Tuning an antibody against a Streptomyces stress-response A/B barrel protein

The target, a stress-response A/B barrel domain-containing protein or possibly one domain of it: MIRHTVLFRFRPEVDWSDARARAAEAATAGHPDHIEEILGWEFGRNMTERPVAYDFALIGTFADRGAVDRYLVHPDHVRGVELWKEIATWVVADFAVA

The starting antibody Fv, with heavy (HC) and light (LC) variable domains: VH: QVQLQESGPGLVKPSQTLSLTCTVSGYSITDVARWNWIRQHPGKGLEWIGYIFFDEYTNYNPSLKSRVTISRDTSKNQFSLKLSSVTAADTAVYYCARREGLLDYWGQGTLVTVSS VL: DVVMTQSPLSLPVTLGQPASISCRSSQSLENPDGYLDLEWFQQRPGQSPRLLIYGASYRLSGVPDRFSGSGSGTDFTLKISRVEAEDVGVYYCYQNLESPYTFGQGTKLEIK

Predicted complex (target, then binder):
């Protein structure tokens, strides 16, 4: 199985009071309702005030690399990416688990 | 089904303000989406003008930003374009379009001619 | 601004023959997760633009499979395996990576 990990950092002048940030969060939260490849889904807002901390994290679980690839191009995910890219940047780590 | 329909004057005099309205049916403009204006000059390509987001956040093409206002009227389920100080160079077919991840819903377009 | 350059600008094709349209961007269109923010539109005579391809290579539902997209980074191609009469029109590439969002100049496909 594959663990897909994403950390989002807001652009300057964006915080959780921004309606765009809440829309992006809602889109991410809704992905399991539309994307069958998602076997596990955890996410949340950062709760610490450290300078290195990102603003939002998600962890998805997928059967294999093909499932991750199909997820990435699913129309619901494409919609979510568009919302995030206007307000944030992100980094990704995908790793194998048993 | 989502439908978009442009309306407004087809002829505008130079130095005046071009004003167009897009009427949306089958979808609420308060739902999460980008509500775009895009224009096509005669014999030329497409130019993105800007959008208004569901929360009234606007994003304008810098080439037009000083002259463009995009607004909405949620009671009529409409969004509008105003382009001030028009010249003959603003003659184009104007499209409204919805983007919710993909730019897949377009109006039929309306020709606006800027002429004395 | 991301500049989108198409070639050719005019493409006469014999019915049933393949067609190929190139689009080049002034910078990479790759998002951090590898998604390519490149879309292809078809505009038939007298009609509004129609989305064909998203993510450089993924057909929108209802688009005939004779249309295919490919490419990476800054170089993208739209192919029509067998041109039909209904394929006449202008084809645009479009980047949605960063504002201002920009179209290529368009490629006019004609039957010769």
């Amino acid at each position: 199985m594959i663990r897909h990990t994403v950390l989002f950092r807001f652009r300057p002048e964006v915080d959780w009071s921004d309606a765009r940030a809440r829309a992006a969060e809602a889109a991410t939260a809704g992905h399991p309702d539309h994307i069958e490849e998602i076997l596990g889904w955890e996410f949340g807002r950062n709760m610490t005030e450290r300078p290195v901390a990102y603003d939002f994290a998600l962890i998805g679980t997928f059967a294999d690399r093909g499932a991750v690839d199909r997820y990435l191009v699913h129309p619901d995910h494409v919609r979510g990416v568009e919302l995030w890219k206007e307000i944030a940047t992100w980094v990704v780590a995908d790793f194998a688990v048993a | 089904q989502v439908q978009l329909q442009e309306s407004g004057p087809g002829l505008v005099k130079p130095s005046q303000t071009l004003s167009l309205t897009c009427t949306v049916s089958g979808y609420s403009i308060t739902d999460v989406a980008r509500w775009n204006w895009i224009r096509q000059h005669p014999g030329k390509g497409l130019e993105w003008i800007g959008y208004i987001f569901f929360d009234e956040y606007t994003n304008y093409n810098p080439s037009l930003k000083s002259r463009v206002t995009i607004s909405r009227d949620t009671s009529k389920n409409q969004f509008s374009l105003k382009l001030s100080s028009v010249t003959a160079a603003d003659t184009a077919v104007y499209y409204c379009a919805r983007r919710e991840g993909l730019l897949d819903y377009w109006g039929q377009g309306t020709l606006v001619t800027v002429s004395s | 601004d991301v500049v989108m350059t198409q070639s050719p600008l005019s493409l006469p094709v014999t019915l049933g023959q393949p067609a190929s349209i190139s689009c080049r961007s002034s910078q990479s269109l790759e998002n951090p997760d590898g998604y390519l923010d490149l879309e292809w539109f078809q505009q038939r005579p007298g009609q509004s633009p129609r989305l064909l391809i998203y993510g450089a290579s993924y057909r929108l539902s209802g688009v005939p499979d004779r249309f295919s997209g490919s490419g990476s980074g800054t170089d993208f191609t739209l192919k029509i395996s067998r041109v039909e009469a209904e394929d006449v029109g202008v084809y645009y590439c479009y980047q949605n990576l960063e504002s201002p969002y920009t179209f290529g100049q368009g490629t006019k496909l004609e039957i010769k």

The site was mostly helical, spanning Ala19 to Ala23 and Tyr71 to Glu86, with strand residues such as His4 and Trp90 alongside. Numbering runs sequentially along each chain, and residues without an HC or LC tag belong to the target. Every structure and outcome here came from a prediction, with nothing measured at the bench.

After HC Arg34 to Phe, the predicted affinity for the target was higher. The arginine in CDR-H1 had formed salt bridges with Glu82 and Glu86 and a hydrogen bond to the Glu82 backbone. Phenylalanine instead packed against both glutamates and Leu83, suggesting that covering this helix face was worth more than pairing its charges. This became the running best.

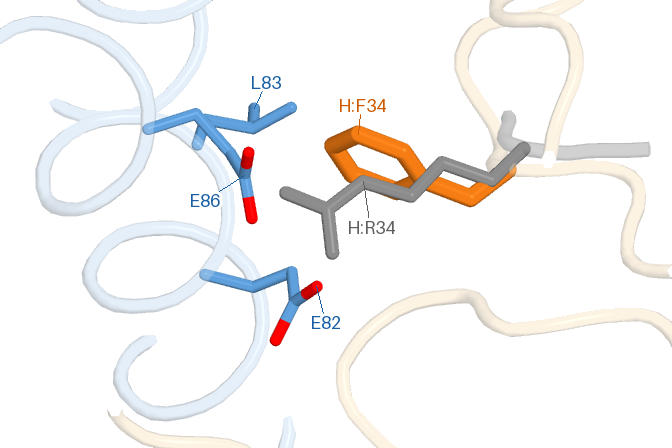
HC Arg34 to Phe beside Glu82, Leu83 and Glu86, with the old side chain in gray, the new one in orange and target residues in blue. Here and below, any dashes link polar atoms that lie close in one sampled model; the text counts only contacts that most of the models share.

The LC Asp33 to Glu variant's modelled engagement with the target intensified. Aspartate in CDR-L1 had only rested against Leu72. Glutamate kept that contact, hydrogen-bonded to His4, His77 and Trp90, and packed on His4, Trp90 and Val92. One extra methylene apparently brought the carboxylate within reach of those ring nitrogens. The mutation was carried forward.

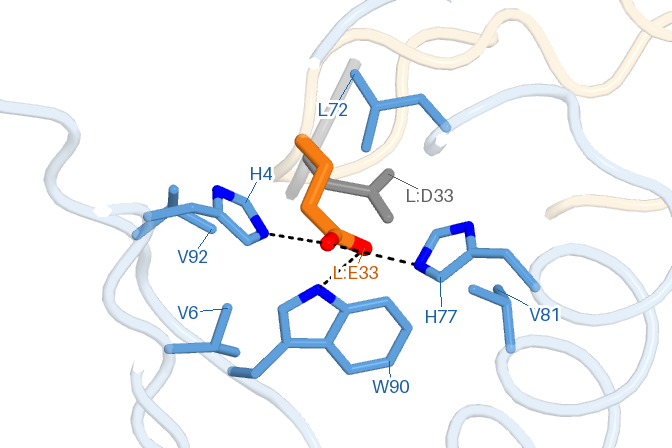
LC Asp33 to Glu with His4, Leu72, His77, Trp90 and Val92.

Following LC Pro32 to Trp, the binder was expected to hold the target far less tightly. Both residues packed on Trp90, so the larger ring found no new partner, while LC Glu33 lost its contact with Val92. Proline's rigidity may have helped position its neighbor. The running best stood.

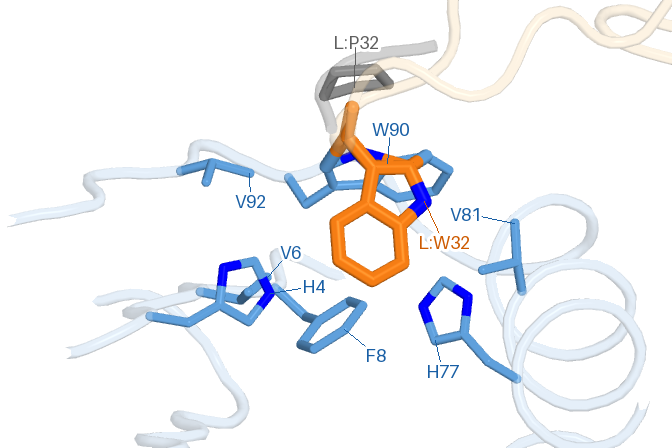
LC Pro32 to Trp near His4, His77, Trp90 and Val92.

Together, HC Tyr57 to Ser and LC Tyr58 to Val were predicted to be favorable for binding. In CDR-H2, serine largely gave up the tyrosine's packing on Arg20, which HC Asp55 now took up. In CDR-L2, valine touched Val73 as tyrosine had. LC Tyr101 also gained a hydrogen bond to Lys85 as LC Asp37 lost its salt bridge there. Neither mutation could be credited alone, and both joined the running best.

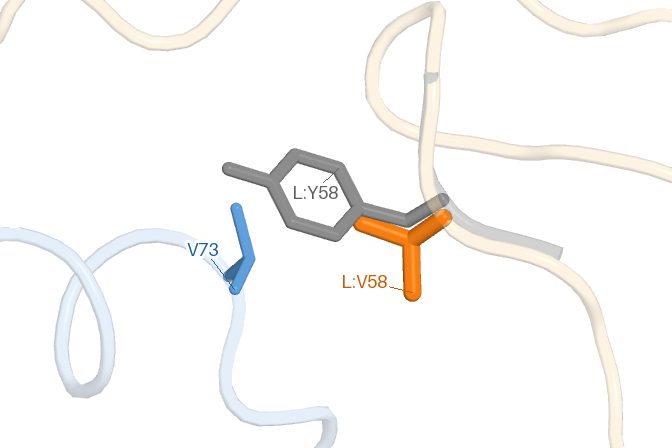
LC Tyr58 to Val next to Val73.

According to the prediction, HC Gly101 to Val made the binder about as good at holding the target as before. Glycine in CDR-H3 had hardly met the helix, whereas valine packed on Pro75, Val78 and Arg79. The loss of the bond between LC Tyr101 and Lys85 may have offset this. Glycine stayed.

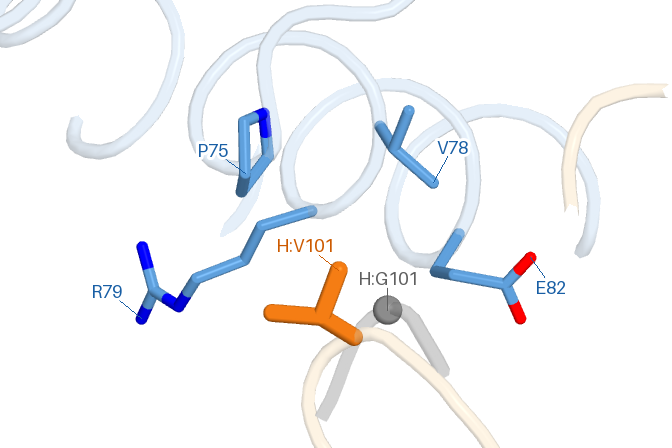
HC Gly101 to Val facing Pro75, Val78, Arg79 and Glu82.

After LC Asn31 to Ile and LC Glu33 to Trp, the computed affinity was much lower. Isoleucine packed on Trp90, which asparagine had only grazed. The new tryptophan lay against Leu72, His77, Val81 and Trp90 but made none of the glutamate's hydrogen bonds. That loss was the likeliest cause, though the mutations were not separated, and both were dropped.

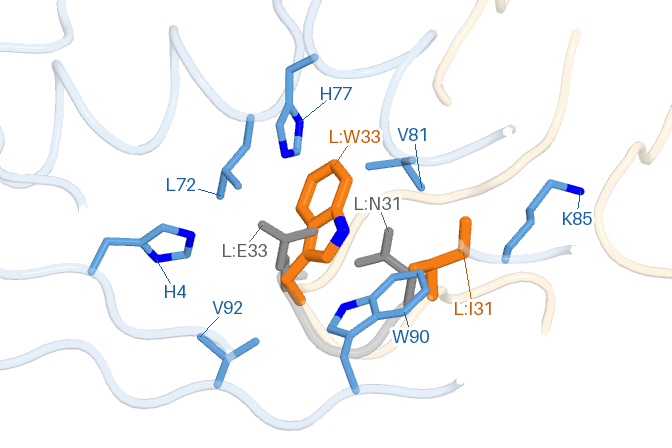
LC Asn31 to Ile and LC Glu33 to Trp among His4, Leu72, His77, Val81 and Trp90.

The LC Leu97 to Ile variant's predicted engagement remained about steady. Both side chains in CDR-L3 only brushed Lys85, so swapping isomers probably gave the target little to notice. Leucine was retained.

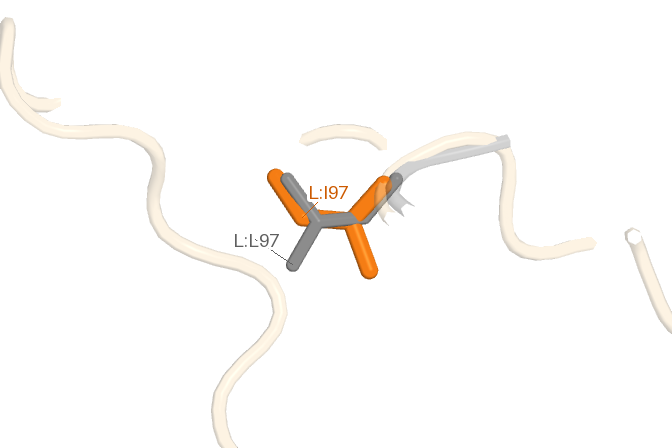
LC Leu97 to Ile, with no target residue close enough to be drawn.

Following HC Phe54 to Ile and HC Asp55 to Tyr, the binder was expected to bind about as tightly as the running best. Isoleucine traded the phenylalanine's contacts with Ala19 and Ala23 for Arg20. Tyrosine packed on Asp18 and Arg20, removing a negative charge from beside Asp18, but LC Tyr101 lost its hydrogen bonds to Lys85 and Glu86. Gains and losses seemed to cancel, and the pair was not kept.

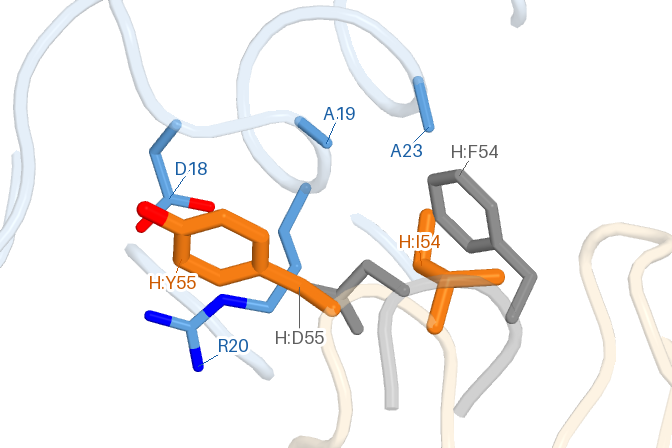
HC Phe54 to Ile and HC Asp55 to Tyr beside Asp18, Ala19, Arg20 and Ala23.

LC Asn31 to Gly with LC Val58 to Arg was strongly unfavorable for predicted binding. Glycine lost the asparagine's faint contacts with Val81 and Trp90. Arginine still packed on Val73, but the hydrogen bond from LC Tyr54 to that residue's backbone disappeared. A looser CDR-L1 or a charge beside a nonpolar residue could have been responsible. Neither mutation was adopted.

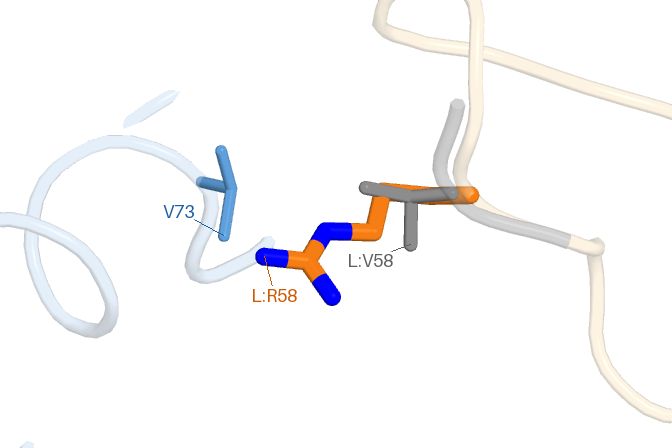
LC Val58 to Arg next to Val73.

According to the prediction, LC Pro32 to Trp, now tried on the updated running best, made the binder worse at holding the target. Tryptophan again offered only the Trp90 contact that proline already made, and this time LC Glu33 lost its packing on His4. That fitted the idea that proline supported the loop's shape, and it stayed.

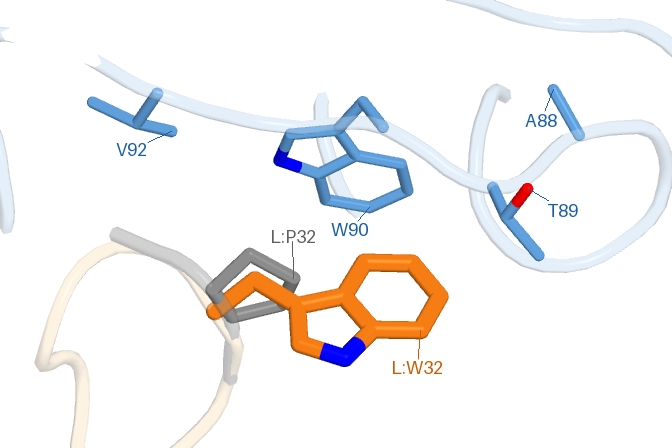
LC Pro32 to Trp near Ala88, Thr89, Trp90 and Val92.

After HC Phe34 to Leu and LC Pro32 to Phe, the modelled affinity fell steeply. Leucine kept Glu82 but no longer reached Leu83 or Glu86. The new LC phenylalanine packed on Trp90 as proline had, while LC Glu33 again lost packing on His4. Either mutation could have contributed, and both were discarded.

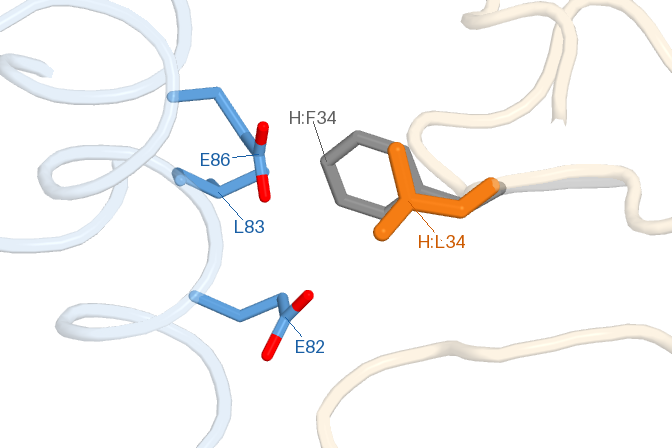
HC Phe34 to Leu beside Glu82, Leu83 and Glu86.

The LC Leu97 to Trp variant's expected engagement stayed roughly level. Tryptophan packed on Lys85 and Trp90, where leucine had scarcely touched the target. The contacts did not explain why this brought no benefit. The running best was unchanged.

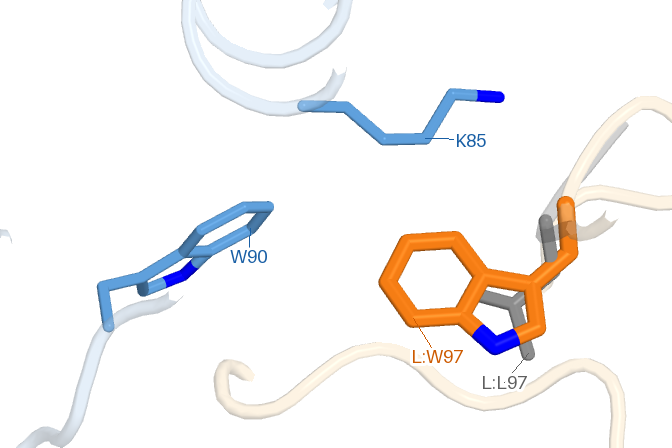
LC Leu97 to Trp with Lys85 and Trp90.

Following HC Gly101 to Ser and LC Asn96 to Phe, the binder was predicted to bind less tightly. Serine added packing on Val78 and Arg79. Phenylalanine in CDR-L3 kept the backbone hydrogen bond to Lys85 but replaced the asparagine's hydrogen bond to Glu82 with packing. Since valine had been tolerated at HC position 101, that lost bond was the more plausible cause. The pair was set aside.

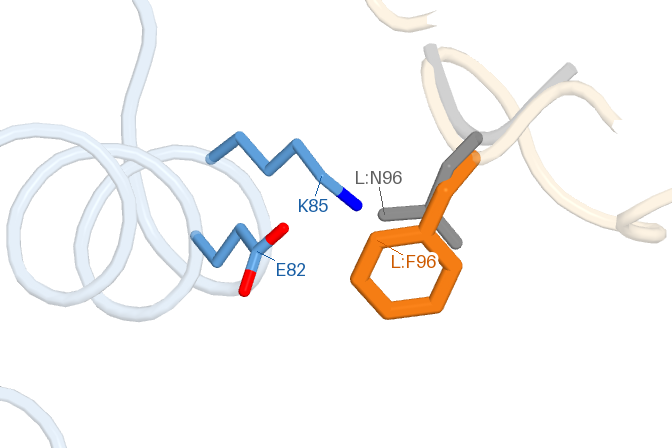
LC Asn96 to Phe beside Glu82 and Lys85.

HC Leu102 to Phe with LC Tyr54 to Lys was computed to be very unfavorable for binding. Phenylalanine lost the leucine's slight contact with Val78. Lysine only skimmed Pro75, giving up the framework tyrosine's hydrogen bond to the Val73 backbone. That bond had also vanished in the successful HC Arg34 to Phe trial, so its loss probably was not the whole story. Neither mutation was kept.

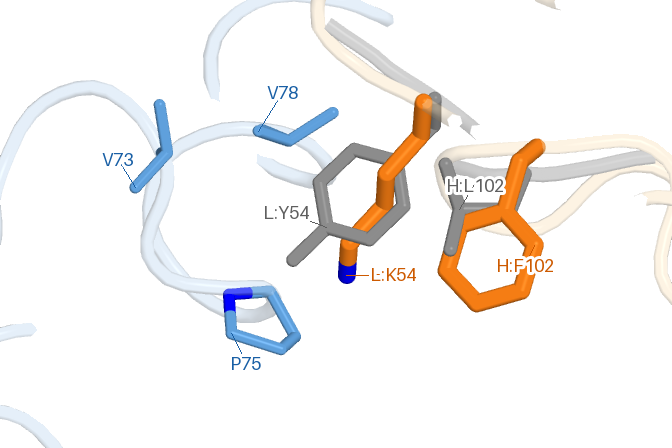
HC Leu102 to Phe and LC Tyr54 to Lys near Val73, Pro75 and Val78.

According to the prediction, HC Phe54 to Leu and HC Glu100 to Asp left the binder about equally good at holding the target. Leucine made no lasting contact, but HC Phe53 and HC Asp55 picked up Ala23 and Ala19 respectively, perhaps compensating. Aspartate packed on Arg79 as glutamate had. The running best held.

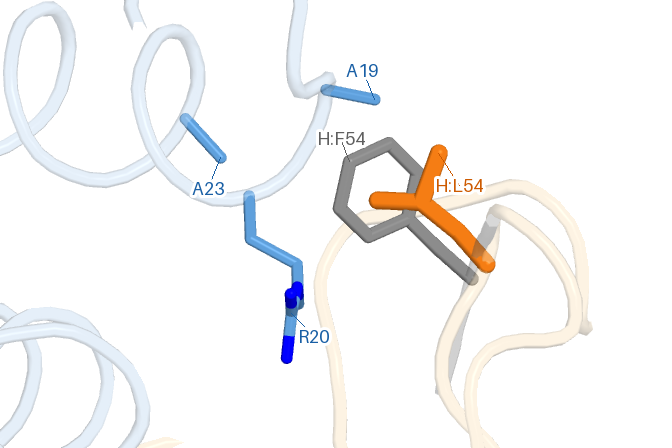
HC Phe54 to Leu near Ala19, Arg20 and Ala23.

The best design overall carried HC Arg34 to Phe, HC Tyr57 to Ser, LC Asp33 to Glu and LC Tyr58 to Val. It was predicted to bind far better than the start, with a confidently modelled interface.

Its sequences were: VH: QVQLQESGPGLVKPSQTLSLTCTVSGYSITDVAFWNWIRQHPGKGLEWIGYIFFDESTNYNPSLKSRVTISRDTSKNQFSLKLSSVTAADTAVYYCARREGLLDYWGQGTLVTVSS VL: DVVMTQSPLSLPVTLGQPASISCRSSQSLENPEGYLDLEWFQQRPGQSPRLLIYGASVRLSGVPDRFSGSGSGTDFTLKISRVEAEDVGVYYCYQNLESPYTFGQGTKLEIK

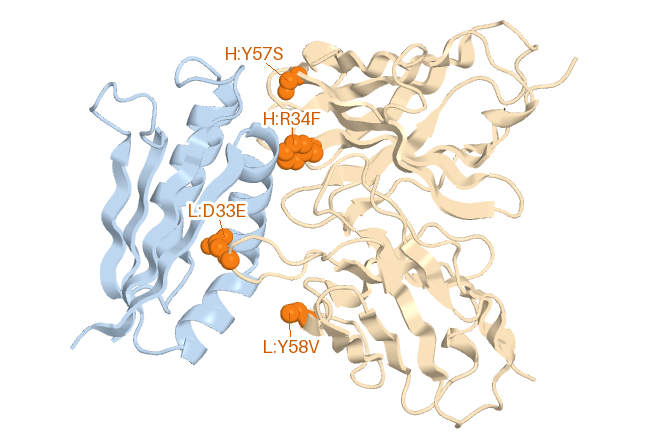
The final complex, with the target in pale blue, the binder in pale orange and side chains that differ from the start as orange spheres.

The predictions favored two features most clearly: an aromatic ring at HC position 34 across Glu82, Leu83 and Glu86, and a glutamate at LC position 33 hydrogen-bonding to His4, His77 and Trp90, with proline just before it. The smaller serine at HC 57 and valine at LC 58 were favored as a pair. Polar support came from HC Arg99 and LC Asn96 at Glu82, HC Tyr51 and LC Tyr101 at Glu86, and LC Tyr54 at the Val73 backbone.

The models argued against large aromatics at LC 32 and, less certainly because those mutations came in pairs, against replacing LC Asn31, LC Glu33, LC Tyr54, LC Asn96 or HC Phe34, or putting arginine at LC 58 or phenylalanine at HC 102. Extra packing from HC 101 or LC 97 brought no predicted gain. This target appeared to reward well-placed rings and polar groups more than added bulk.